A tryptophan near the start of the target chain lies among the hydrophobic side chains of this binding site, with charged residues around the edges. The target is aminoglycoside-2''-adenylyltransferase from Catellatospora chokoriensis, and its partner is a 70-residue, three-helix minibinder. All structures and binding effects described here are computed, not measured.

Target sequence: MDWWLTGSAALAVRGVPIQPRDLDLVVSDAHALLVGELLLDGLVDPVAPANWFCAWWGRAVLGARVEWVGGVGPTADEPEPTDFGLVAASRLEWVEWREWELRVPPLSLQRQTSRRRGLEDRVGLIDEFSAGW

Starting binder: MSAERRERNRRELEEVDREMDGASPEERDAYFERAVREVYENYFQFAKERYGLSPEQARERLREYARRRR

Modelled complex:
């Protein structure tokens, strides 16, 4: 199963001083329906179709809140690339966080998405991290 | 999955959200680490049941996916 992190979770594992409330996952088209099997014991919202930038989404509790999307399409990158779209998926970076190996989108896309969403505090944290503060 | 299990999980999620609202930085880190661990543990169980893979083999399969996407 091919899955990776996005959102505040992806920033946290890079070392940005942000405290995520949930674990946000993106799953490849090939594995979108398998996530329901992966997370079956913890499912809160079963795997469901979406008429959005993605084909499928779900929510589970696994010690904490876990949310995911699968079957992400090109509209996720309109009007510009995001940290959960196809451009991000083609440019994933490995990070080691504690005993785990995780993939995250490029920091530039995380910044761009945060700015587009109006998350000024998050953009500031990303800028401080980039400057080596 | 049964409606009863789903309702139990919803109540558990609401409890987690409430605990997170009052949590210290250290407690929030623990919740986040637990979520990451649970995703990996569920992946290992899935890989074992679906493909007969050991945890080490399942980790290697994730690395192979990453190499193929690049």
């Amino acid at each position: 199963m091919d899955w990776w992190l996005t959102g505040s979770a992806a920033l946290a594992v890079r070392g940005v001083p942000i405290q995520p409330r949930d674990l946000d996952l993106v799953v490849s088209d090939a594995h979108a329906l398998l996530v329901g099997e992966l997370l079956l014991d913890g499912l809160v919202d079963p795997v469901a179709p979406a008429n959005w930038f993605c084909a499928w989404w779900g929510r589970a509790v696994l010690g904490a809140r876990v949310e995911w999307v699968g079957g992400v399409g090109p509209t996720a990158d309109e009007p510009e690339p995001t940290d959960f779209g196809l451009v991000a998926a083609s440019r994933l970076e490995w990070v080691e966080w504690r005993e785990w190996e995780l993939r995250v989108p490029p920091l530039s896309l995380q910044r761009q998405t945060s700015r587009r969403r109006g998350l000024e505090d998050r953009v500031g944290l990303i800028d401080e991290f980039s400057a080596g503060w | 999955m049964s409606a009863e299990r789903r309702e139990r999980n919803r109540r558990e999620l609401e409890e987690v959200d409430r605990e997170m609202d009052g949590a210290s930085p250290e407690e929030r880190d623990a919740y986040f680490e637990r979520a990451v661990r649970e995703v990996y543990e569920n992946y290992f169980q899935f890989a074992k049941e679906r493909y007969g893979l050991s945890p080490e083999q399942a980790r290697e399969r994730l690395r192979e996916y990453a190499r193929r996407r690049r």

Each mutant is compared with the baseline, the best design so far.

The first mutant carries Y43L, replacing a helix 2 tyrosine that rests against target M1. Predicted affinity decreases. Leucine reaches target M1, W3 and L38, but binder F46 loses target L34. A purely aliphatic side chain may suit this spot poorly, despite touching more neighbors.

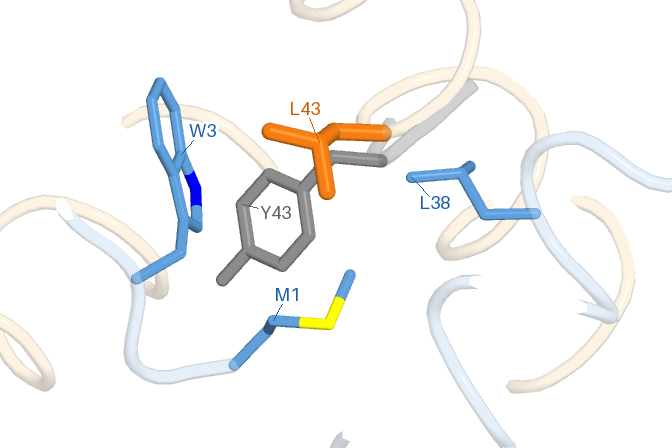
Y43L beside target M1, W3 and L38, with the old side chain gray, the new one orange and target residues blue. In every panel, a dashed line is a polar contact in that particular model; the text counts only contacts that most of the models share.

In helix 3, L62K replaces a leucine lying against target W3. The swap is predicted to be tolerated, without gain, and the baseline stays. Lysine keeps that contact and hydrogen-bonds to the W3 backbone, but repulsion from nearby target R103 may cancel the benefit.

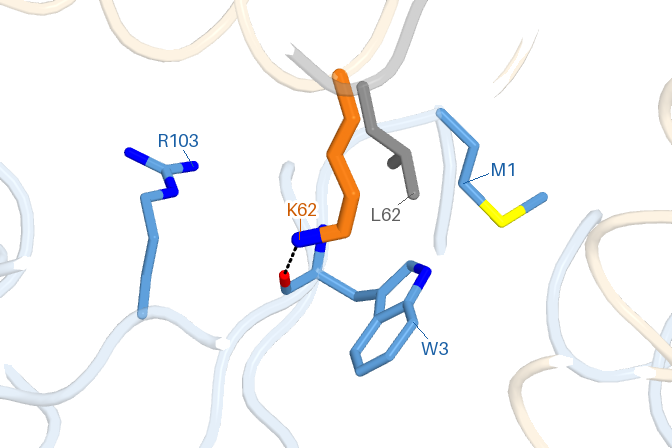
L62K with target M1, W3 and R103.

E38W changes a helix 2 glutamate that touches target L62. This mutant is predicted to bind worse. Tryptophan adds target L38 and L39, but the binder shifts and its F32 loses target L23, suggesting that making room for the ring disturbs packing elsewhere.

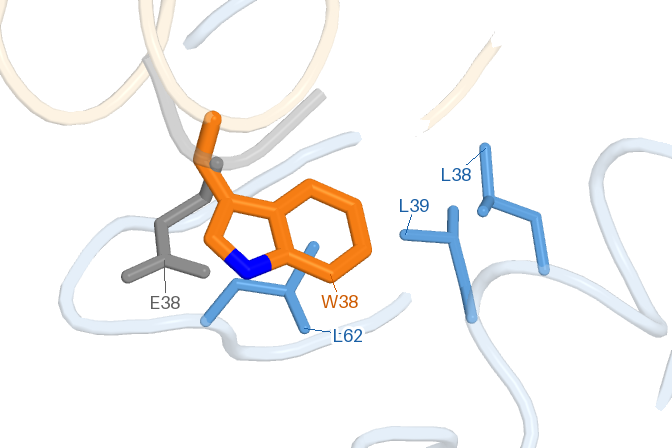
E38W with target L38, L39 and L62.

L13Y/Y43E alters a helix 1 leucine contacting target V44, R59, V61 and R65, along with the tyrosine beside target M1. Predicted affinity is essentially unchanged, and neither swap is kept. Y13 hydrogen-bonds to target E67, and E43 to target W3 and the M1 backbone. These bonds may only repay the cost of shedding water, or one swap may offset the other.

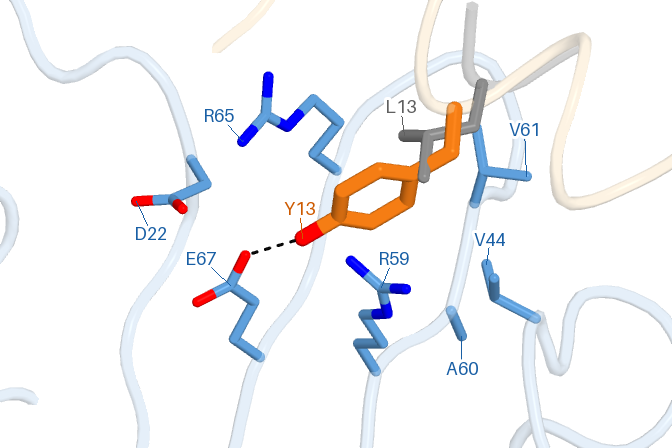
L13Y among target V44, R59, V61, R65 and E67.

E33W removes a helix 2 glutamate that lies against target W97 and forms a salt bridge with target R98. The calculation disfavors it. Tryptophan retains only the W97 contact, so the lost charge pair is a likely cause.

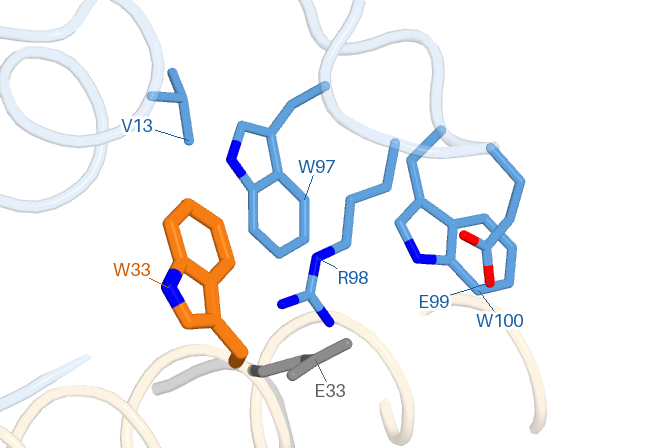
E33W near target W97, R98 and W100.

R6Y/D17E changes two helix 1 residues, an arginine touching target P46 and an aspartate paired with target R65. Predicted affinity increases, and this mutant becomes the baseline. Tyrosine spreads across the target loop from L43 to P46, while glutamate preserves the salt bridge. Broader loop coverage is a plausible reason, though neither swap is tested alone.

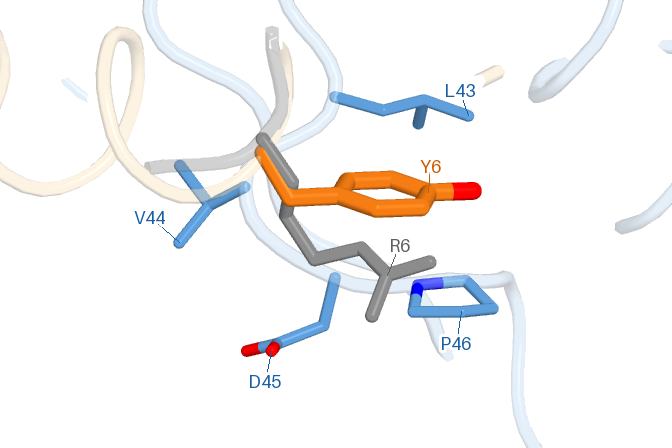
R6Y with target L43, V44, D45 and P46.

L62I replaces the helix 3 leucine, which now only grazes target W3, W94 and R103. The swap is expected to enhance affinity and is carried forward. Isoleucine merely brushes target M1, so its own contacts do not explain the gain. The effect may be indirect, as binder Y65 picks up target H31 and binder A66 picks up target R103.

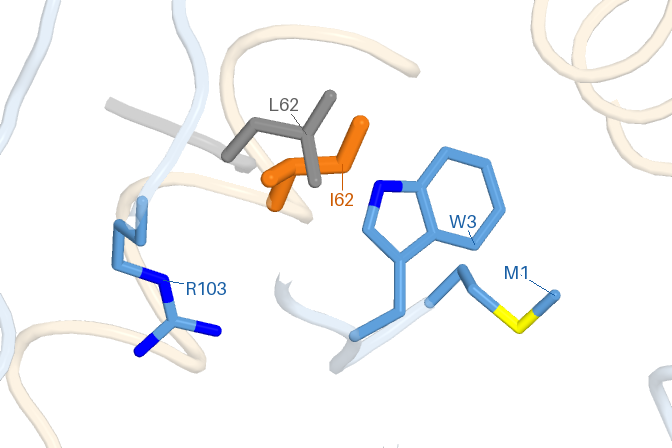
L62I with target M1, W3 and R103.

E17Y exchanges the glutamate paired with target R65 for an aromatic residue. The calculation shows no real preference, so E17 stays. Tyrosine lies against target R21 and R65 and hydrogen-bonds to target D22 and R65, apparently an even trade for the salt bridge.

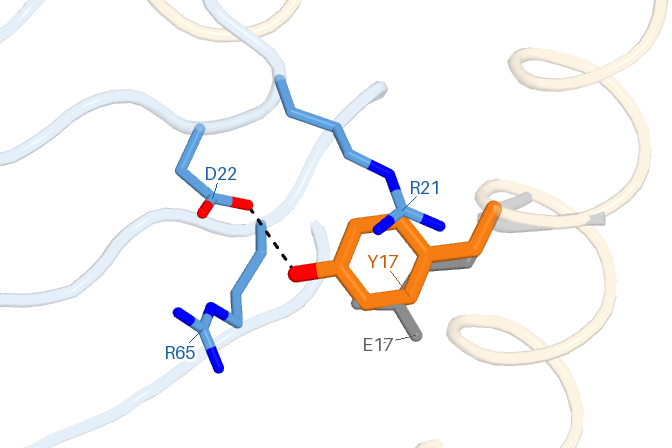
E17Y with target R21, D22 and R65.

L13I/R63A changes the leucine against target V44, V61 and R65, plus a helix 3 arginine paired with target E101. Together they are expected to reduce affinity. Isoleucine keeps the same partners, whereas alanine gives up the salt bridge and hardly reaches target W94. That loss is the more visible suspect, but isoleucine's different branching could also matter.

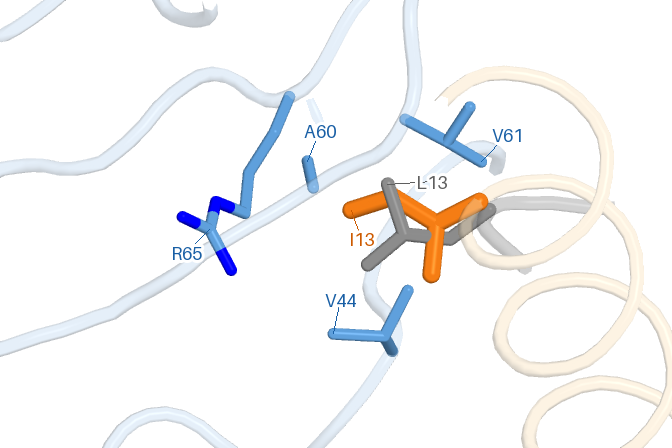
L13I with target V44, A60, V61 and R65.

In N9Y/F32Y, the outgoing helix 1 asparagine hydrogen-bonds to the backbone of target D41 and L43, and the helix 2 phenylalanine sits among target A9, V13, P20, L23 and W97. The pair is predicted to be severely damaging. No reliable bound arrangement emerges, so new contacts cannot be read. Tyrosine may be too large to reproduce asparagine's bonds, its hydroxyl may be unwelcome in the hydrophobic pocket, or both.

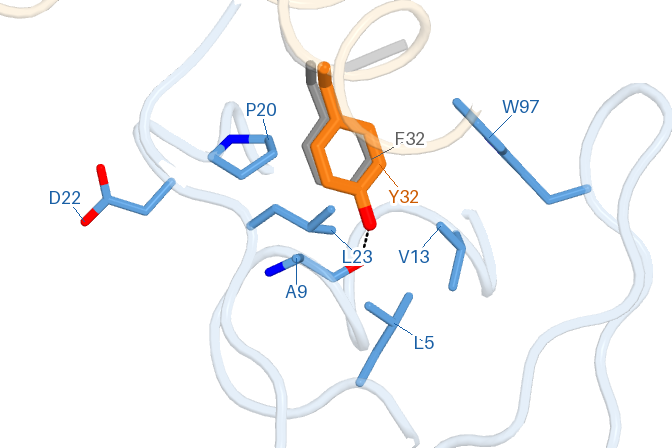
F32Y amid target A9, V13, P20, L23 and W97.

R5M/E38Y replaces a helix 1 arginine hydrogen-bonded to the backbone of target D41, and the glutamate beside target L62. Predicted affinity decreases sharply. Methionine scarcely reaches D41, tyrosine contacts target L39 and L62, and binder Y40 loses its bond to the target E101 backbone. Both lost hydrogen bonds and another bulky ring at position 38 could contribute.

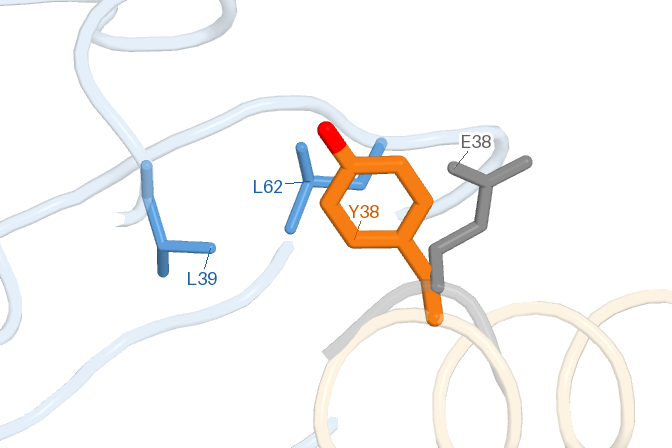
E38Y with target L39 and L62.

At the binder's N-terminus, M1I changes a methionine spanning target L40, D41 and L43. The mutant is predicted to bind worse. Isoleucine touches only L40, probably because it lacks methionine's flexible reach.

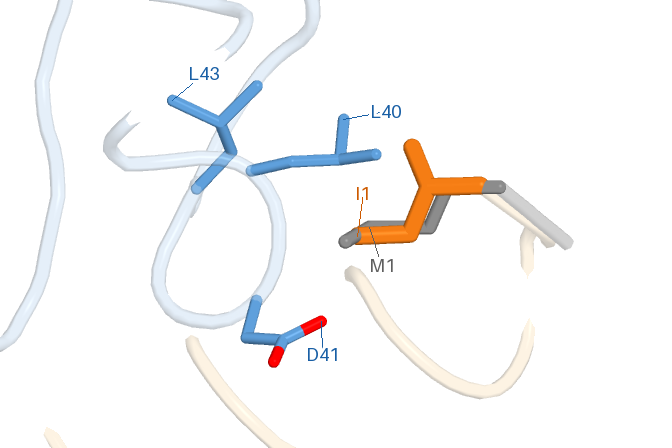
Binder M1I with target L40, D41 and L43.

Y6R/M20A reverts the tyrosine covering target L43 through P46 and shortens a helix 1 methionine resting on target R21. The combination is disfavored by the calculation. Arginine contacts only P46, and alanine is almost out of range of R21. Both positions lose packing, so either could be responsible.

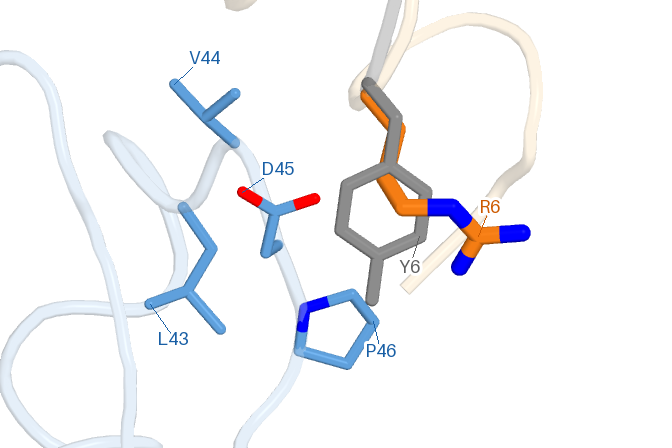
Y6R with target L43, V44, D45 and P46.

E12R reverses the charge of a helix 1 residue beside target V61. It is predicted to be advantageous and joins the baseline. Arginine still touches V61, while binder A35 and E38 gain contacts with target G63, the latter through a hydrogen bond to its backbone. Positive charge may suit the region near target D41, although R12 forms no salt bridge.

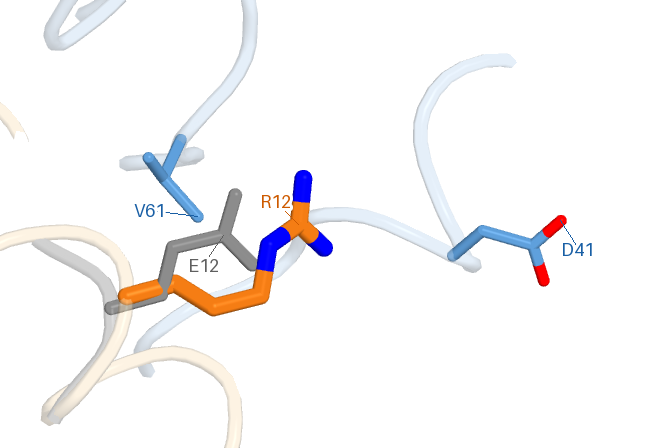
E12R with target D41 and V61.

F46W enlarges a helix 2 ring that leans on target L38. Predicted affinity holds level, and phenylalanine is retained. Tryptophan adds target M1, L34 and E37, hydrogen-bonding to the last, and the contacts do not reveal why this brings no gain.

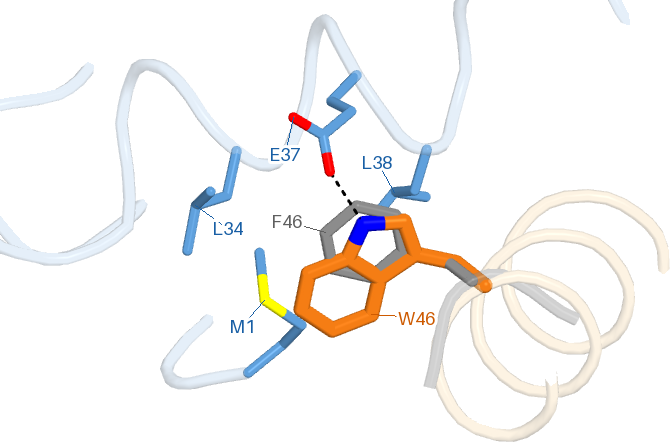
F46W with target M1, L34, E37 and L38.

R34Q replaces a helix 2 arginine that just skims target G63. The swap is predicted to be neutral and is not adopted. Glutamine sits more closely against G63, and binder R59 gains a hydrogen bond to the target E99 backbone, but these changes seem to count for little.

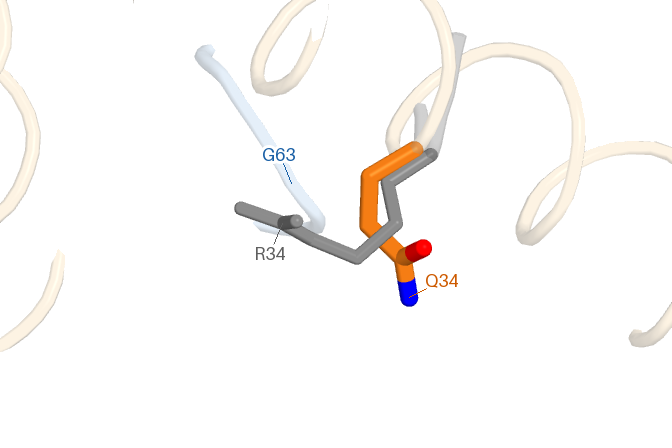
R34Q with target G63.

The best design overall is R6Y/E12R/D17E/L62I. It is predicted to bind far better than the starting binder, with a confidently modelled interface.

Final binder: MSAERYERNRRRLEEVEREMDGASPEERDAYFERAVREVYENYFQFAKERYGLSPEQARERIREYARRRR

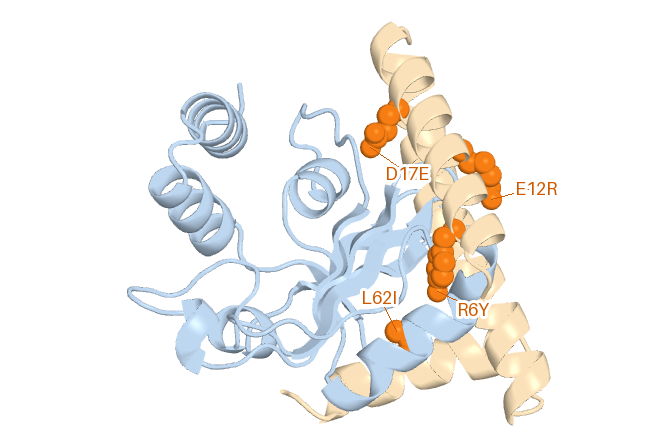
The final complex, with the target pale blue, the binder pale orange and side chains that differ from the start as orange spheres.

The predictions favor a binder with a hydrophobic center on helix 2. F32 occupies the pocket lined by target V13, L23 and W97, while V36, V39, Y40 and Y43 cover target W3, W97 and W100. Along the target stretch from L40 to P46, the favored design has a flexible methionine at position 1, an aromatic ring at 6, a small hydrogen-bonding amide at 9, and arginine rather than glutamate nearby at 12. In helix 3, isoleucine is preferred to leucine at 62. Complementary charges line the edges, with binder R5, E17 and R63 pairing with target D41, R65 and E101, respectively.

The calculations argue against tryptophan at binder positions 33 or 38, leucine at 43, and tyrosines at 9 and 32 together. They also disfavor the combinations that remove binder R5 or R63. Touching more target residues is not enough to raise predicted affinity, especially when existing packing or polar bonds are given up in exchange.